Editing a nanobody against an actinomycete N-acetyltransferase

A loop glutamate marked this site on an N-acetyltransferase from Actinomycetes, held between two arginines of the starting nanobody. A target strand and helix made up much of the remaining surface. Nothing was measured at the bench: all structures and effects on binding were computed.

Target sequence: MTSQGTEESGTSDVSVTNDEAGQQYTASLDGESVGTAAYERSGDSIVFTHTVVEPAAEGRGVGSALVRHALDEAREQQLTVVPKCQFVAAYIERHPEYQDLTN

Starting nanobody: QVQLVESGGGLVQAGGSLRLSCTASGRISSNYIIAWFRQAPGKERDRVSAILLYNDKTWYHDSVKGRFTISRDNAKNTVYLQMNSLKPEDTAVYYCAARDAAYDGGDEYYDYWGQGTQVTVSS

Co-folded model of the target and the binder:
């Protein structure tokens, strides 16, 4: 399966970083924080607990950008994903390429 | 199934105050945002204020900052909008709505909507 998808232009403005001290991924648009995906580490597992998109940034793909970045990093670090956050769980259900992370 | 019911609207003179209530008929996950919207005739619907149930983080539209306060009473399953220093331009139907905090599709991704309560501010 190729890494190219239909999302390439729709999420190019959203920047996601891992704020390890705060235990959350942070999304930015134009230098402003617009969303977070909080997590807890437990051994070789990463537990996603809350995903929040700022109301002013609704409709701009922020939630999807957060989750995609976080799941890609979890794969790179060989972590098992525990999606306690309903949004993350639903994202994995819709994107089969990430389903093996919950085993 | 959750139903949202607004109350507290009415007619008030400019400079006056009203408190709107939004009561849920069932449990809403703490991962939800409850927002107040308003819509005047012929205008687009605007999000006025919002509160994240998880930690009570709040947001306000610039036109209402300092005048409106959103709050909630978890025991009563109710969110309030205290509206002070009301102006004629605040006249609208006010709606409460609820969405998952992560969903980012604008108004169309709000899972639950109230039927609205009319606020009329006379000059």
């Amino acid at each position: 399966m190729t890494s190219q998808g239909t999302e390439e232009s729709g999420t190019s403005d959203v920047s996601v970083t891992n704020d390890e001290a705060g235990q959350q991924y942070t999304a930015s648009l134009d230098g402003e924080s617009v969303g977070t995906a909080a997590y807890e580490r437990s051994g070789d597992s990463i537990v996603f607990t809350h995903t929040v998109v700022e109301p002013a940034a609704e409709g701009r793909g922020v939630g999807s950008a957060l989750v995609r970045h976080a799941l890609d990093e979890a794969r790179e670090q060989q972590l098992t994903v525990v999606p306690k956050c309903q949004f993350v769980a639903a994202y994995i259900e819709r994107h089969p390429e990430y389903q093996d992370l919950t085993n | 199934q959750v139903q949202l019911v607004e109350s507290g609207g009415g007619l008030v003179q400019a400079g006056g105050s009203l408190r709107l209530s939004c009561t849920a008929s069932g449990r809403i996950s703490s991962n939800y945002i409850i927002a107040w919207f308003r819509q005047a005739p012929g205008k687009e619907r605007d999000r006025v204020s919002a509160i994240l149930l998880y930690n009570d983080k709040t947001w306000y539209h610039d036109s209402v900052k300092g005048r409106f306060t959103i709050s909630r009473d978890n025991a009563k399953n109710t969110v309030y909008l205290q509206m002070n220093s009301l102006k004629p331009e605040d006249t609208a139907v006010y709606y409460c709505a609820a969405r998952d905090a992560a969903y980012d599709g604008g108004d169309e991704y709000y899972d639950y909507w109230g039927q609205g309560t009319q606020v009329t501010v006379s000059s």

Numbering runs sequentially along each chain, not by an antibody scheme. The glutamate, target E58, formed salt bridges with the binder's framework R47 and CDR3 R99. Binder A101 and A102 paired with the backbone of the target strand at V53 and T51, while CDR2 covered target H50, V52, E54 and P55.

The first mutant, A101V, was predicted to bind far more weakly. The alanine had rested against target V52 while hydrogen bonding to V53, and with valine no reliable complex emerged. A branched side chain probably had no room where the backbones came so close.

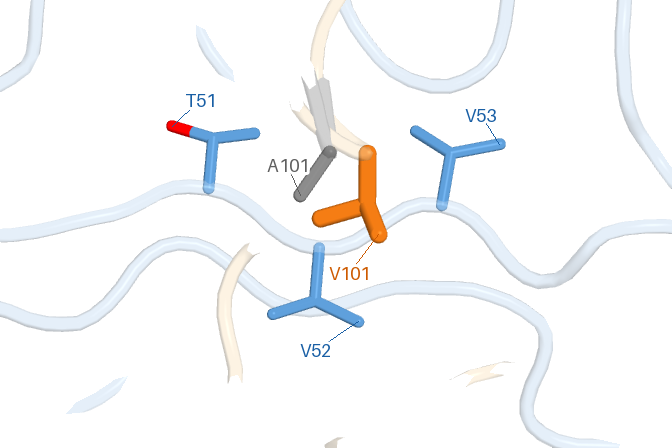
A101V beside target T51, V52 and V53, with the old side chain gray, the new one orange and target residues blue. The close-ups each come from a single predicted structure, whose polar contacts are dashed; some don't hold up in repeat predictions, and the text doesn't count them.

R99Y with Y103E, both in CDR3, was expected to reduce affinity sharply. The binder lost its R99 salt bridge partner for target E58, gained an acid where Y103 had grazed target F87, and could not be placed with confidence. Both edits made it more negative against an acidic site, and either could have been responsible.

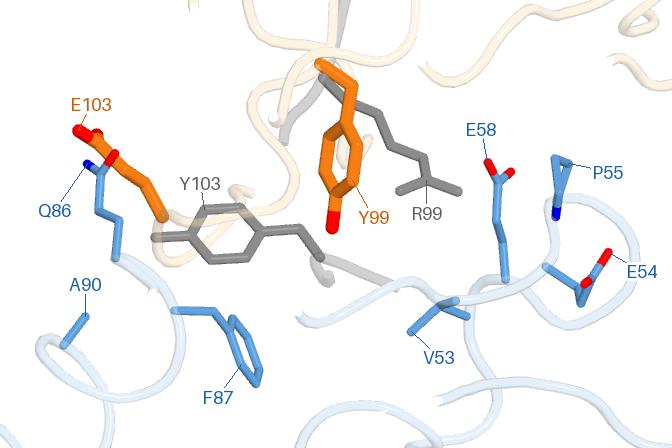
R99Y and Y103E laid onto the earlier pose, near target E58 and F87.

Y103N alone was predicted to bind more tightly, and became the best design so far. Asparagine only brushed target F87, as tyrosine had, so the contacts did not explain the gain.

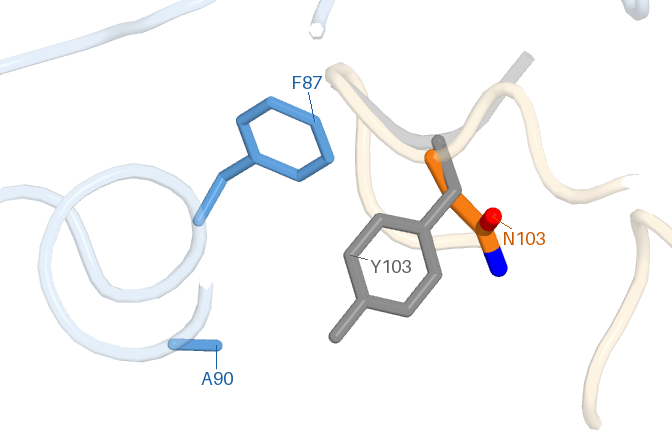
Y103N near target F87 and A90.

In CDR2, L52I was expected to reduce affinity greatly. Isoleucine still lay against target V52, and new contacts formed with target E54 and P55, but binder W59 lost its hydrogen bond and packing with E54. The altered shape may have unsettled this neighbour.

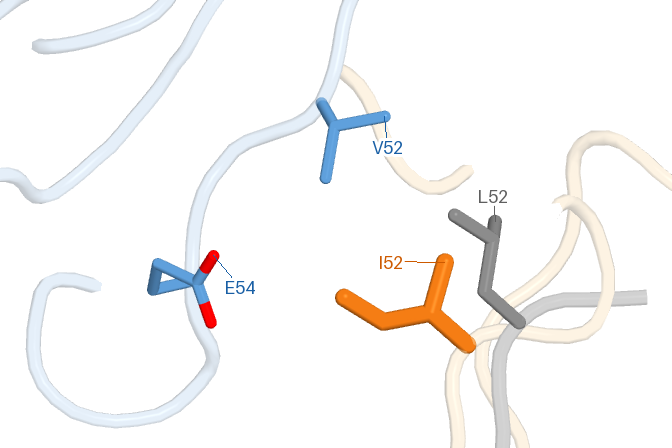
L52I beside target V52 and E54.

Pairing L52I with the CDR3 edit E108L also gave a mutant predicted to bind far more weakly. Binder L52 had touched target V52, whereas E108 had no lasting partner. Without a dependable model of the complex, their effects could not be separated, although L52I had already been harmful alone.

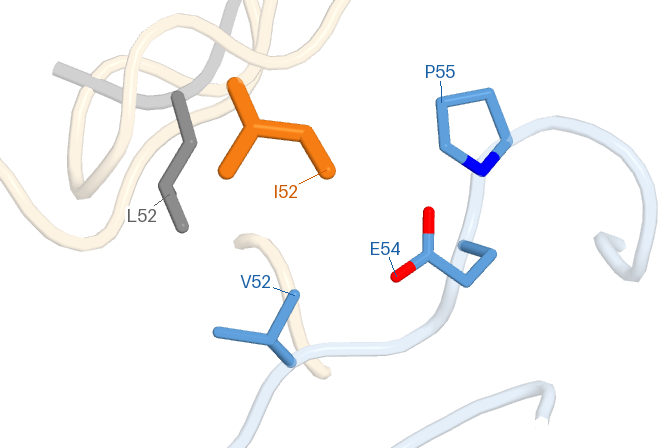
L52I with target V52, E54 and P55.

R99I with A101G was expected to reduce affinity severely, and yielded no convincing binding mode. Isoleucine could not replace the arginine's bonds to target E58 and V53, while glycine removed the methyl group against target V52 and may have loosened the loop.

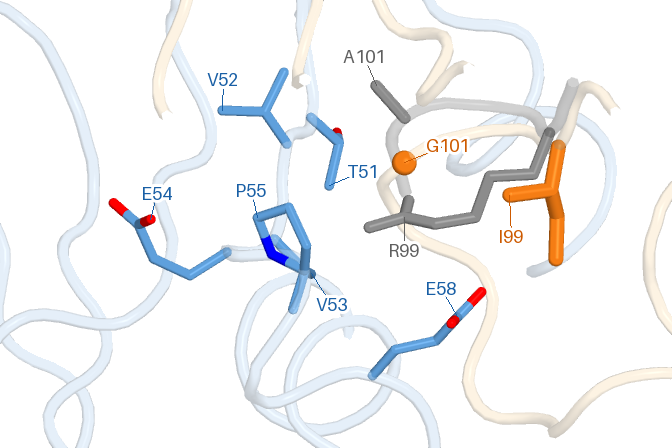
R99I and A101G near target V52, V53 and E58.

On its own, E108L was predicted to bind more weakly. Neither side chain held a steady contact with the target, so the interface offered no clear reason.

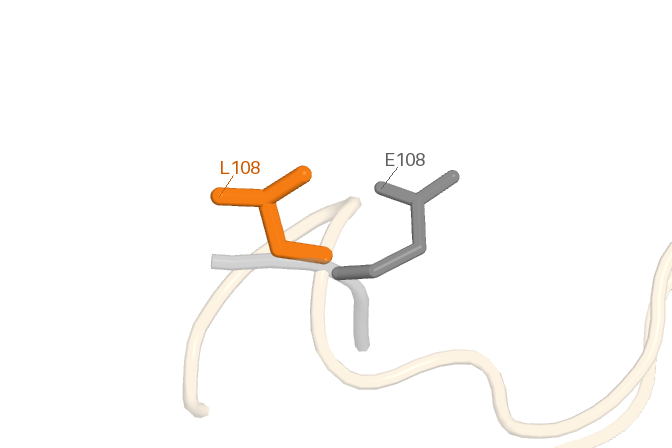
E108L, with no target residue near enough to draw.

With N103I, the nanobody was predicted to bind much more weakly. Isoleucine packed against target F87, which asparagine had only skimmed, and binder D104 gained contact with target V53. The added packing evidently came with a cost that the contacts did not reveal.

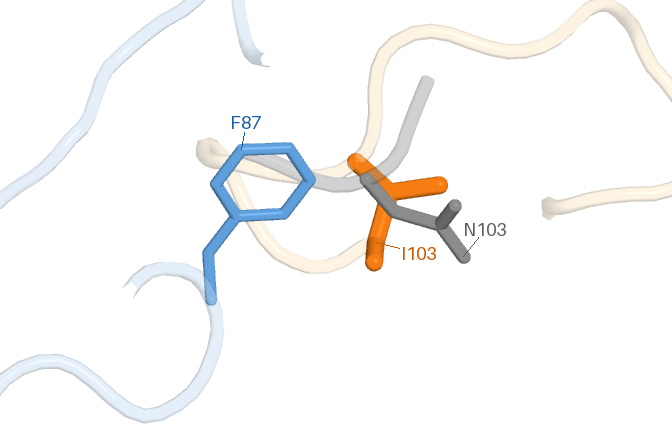
N103I beside target F87.

A102I was expected to reduce affinity steeply. The alanine had fitted against target T51 and F87 while bonding to the T51 backbone, and the mutant found no trustworthy placement. As at the preceding binder position, extra bulk probably kept the backbones apart.

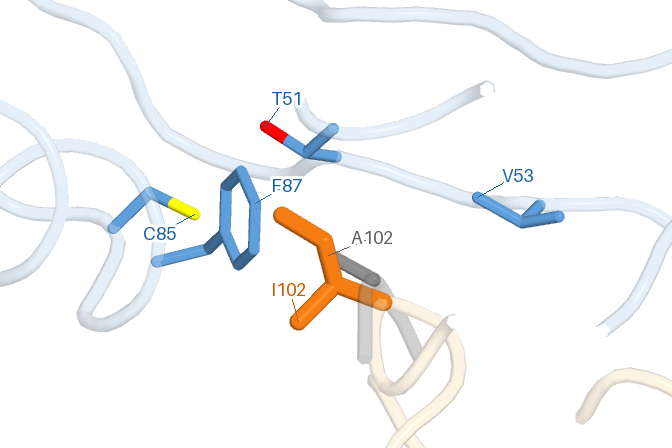
A102I among target T51, V53, C85 and F87.

The CDR1 edit I33T, combined with the reversion N103Y, was predicted to bind far more weakly. Threonine lightly touched target P55 and E58 as well as V53, which isoleucine had grazed, and tyrosine scarcely reached target F87. The whole binder shifted: its R47 stopped packing against target P55, and its W59 let go of target E54. Neither edit could be blamed alone.

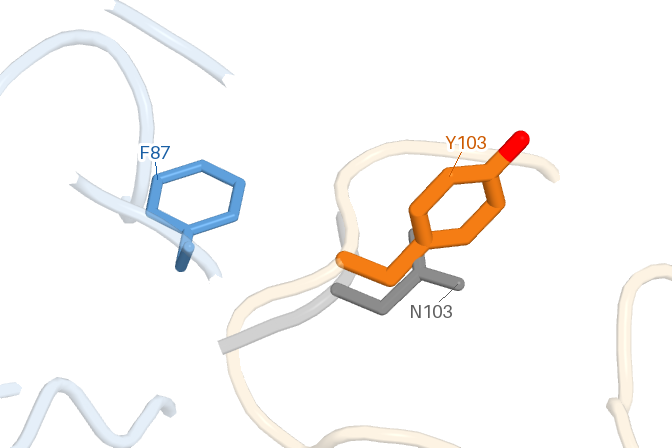
N103Y next to target F87.

E108L together with Y109I was expected to enhance affinity, and both edits joined Y103N in the best design so far. Binder L108 still had no steady partner, but I109 lay against target E58 and G59, where tyrosine had packed only against E58. Binder R99 gave up its packing on E58 but kept the salt bridge. Since E108L alone had been unfavorable, the gain presumably came from Y109I or from the combination.

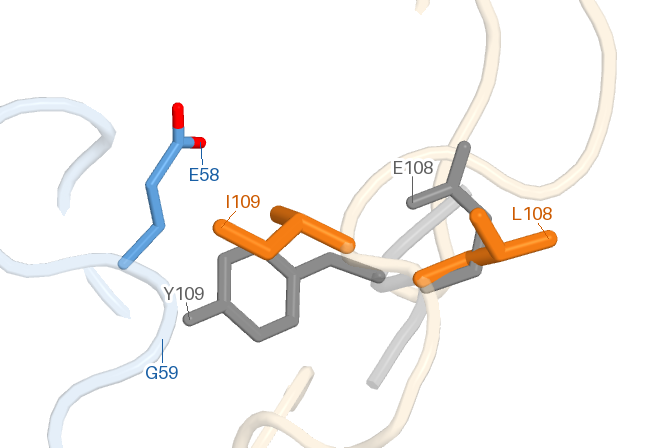
Y109I and E108L with target E58 and G59.

Adding N31Q in CDR1 and Y110D in CDR3 produced a mutant predicted to bind more tightly, and both were carried forward. Binder N31 had hardly reached target H50, but the longer glutamine bonded to the target T51 backbone and packed against C85 and Q86. Binder S30 gained a hydrogen bond to target H50, and binder Y32 and D100 engaged target Q86. Meanwhile, D110 gave up the tyrosine's hold on target E58, and binder R99 lost its bond to target V53.

Part of CDR3 now lay along the target helix. Binder I109 had left target E58 and G59 for Q86 and F87, and binder L108 met target F87, Y91 and R94. Binder D107, originally near the like charge of target E58, paired with target R94. Either edit, or both, could have driven this rearrangement.

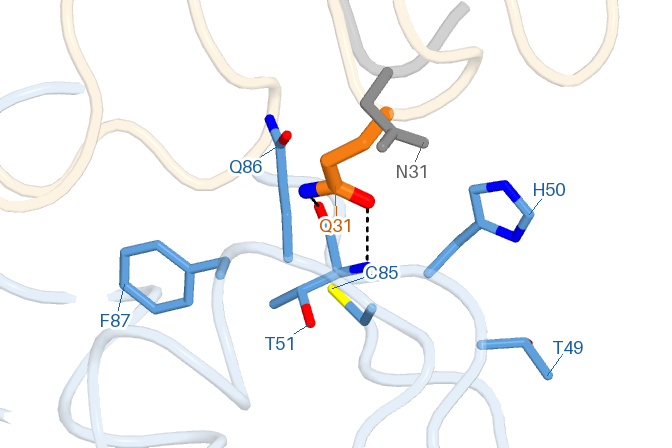
N31Q near target H50, T51, C85 and Q86.

S29Y in CDR1 with D100R in CDR3 was expected to reduce affinity markedly. Tyrosine lost the serine's faint contact with target Q86, while arginine kept a hydrogen bond to Q86 but no longer packed against target F87. Binder Y32 also left Q86, and binder Q31 and A102 both lost their bonds to the target T51 backbone, suggesting that the disturbance spread to the strand.

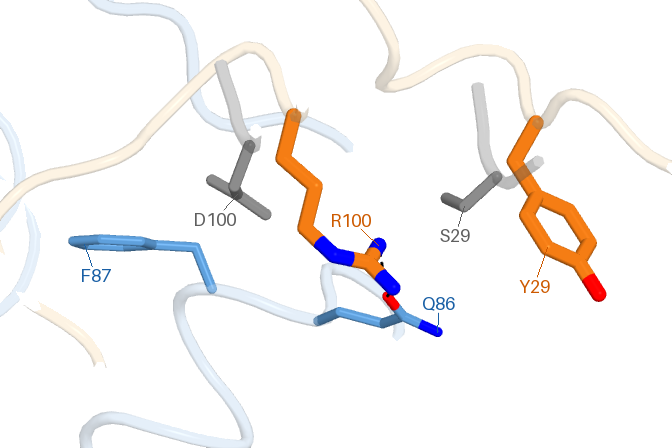
D100R and S29Y with target Q86 and F87.

N103Y, in this newer background, was expected to leave affinity about unchanged, so asparagine stayed. Both residues bonded to target G59 through the backbone, which may explain the tolerance. Tyrosine's added packing against target E58 and G59 brought no clear benefit.

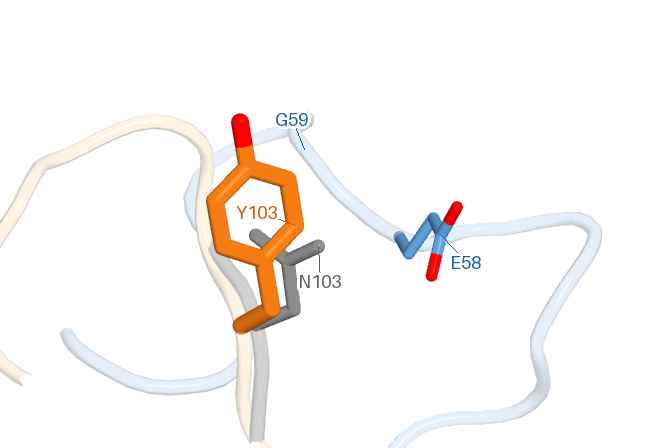
N103Y beside target E58 and G59.

The mutant carrying L52M and L108Y was predicted to bind much more weakly. Methionine kept contact with target V52, and tyrosine extended the leucine's helix contacts to target A90 and H95, hydrogen bonding to the latter. However, the bonds from binder W59 to target E54 and from binder N103 to target G59 disappeared. Either replacement might have displaced those partners.

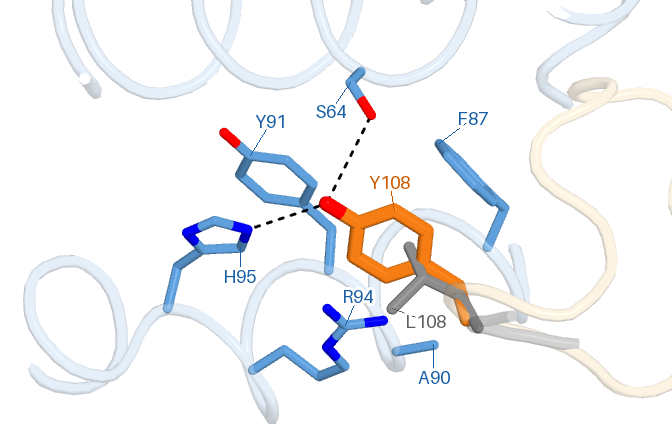
L108Y among target F87, A90, Y91, R94 and H95.

R99A was expected to reduce affinity drastically. It removed a salt bridge to target E58 and left no credible complex. As a single edit, it showed that the arginine mattered in its own right, probably through its charge and reach.

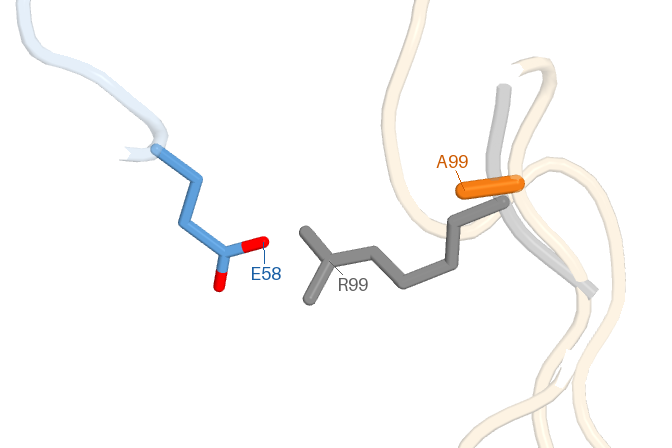
R99A laid onto the earlier pose, near target E58.

The best design overall carried N31Q, Y103N, E108L, Y109I and Y110D, and was predicted to bind far more tightly than the start, with a confidently modelled interface.

Final nanobody: QVQLVESGGGLVQAGGSLRLSCTASGRISSQYIIAWFRQAPGKERDRVSAILLYNDKTWYHDSVKGRFTISRDNAKNTVYLQMNSLKPEDTAVYYCAARDAANDGGDLIDDYWGQGTQVTVSS

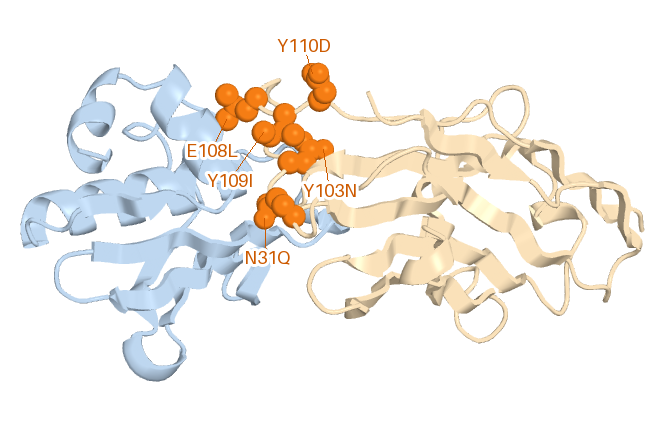
The final complex, with the target pale blue, the binder pale orange and side chains that differ from the start as orange spheres.

For this target, the predictions favor a binder that meets E58 with arginines, R99 above all and the unedited R47 alongside it. They favor alanines at binder positions 101 and 102 for close backbone pairing with the target strand, and leucine at 52 against target V52. The hydrogen bond from binder W59 to target E54 appears worth protecting, since each mutant seen to lose it fared far worse.

Around that core, the predictions favor glutamine at binder position 31 together with aspartate at 110, and aliphatic side chains at 108 and 109 facing the target helix, though these gains were seen only in pairs. Asparagine suits position 103, where tyrosine matched it only in the later background. The predictions disfavor branched side chains at binder positions 101 to 103, removal of R99, and extra packing gained at the expense of existing hydrogen bonds.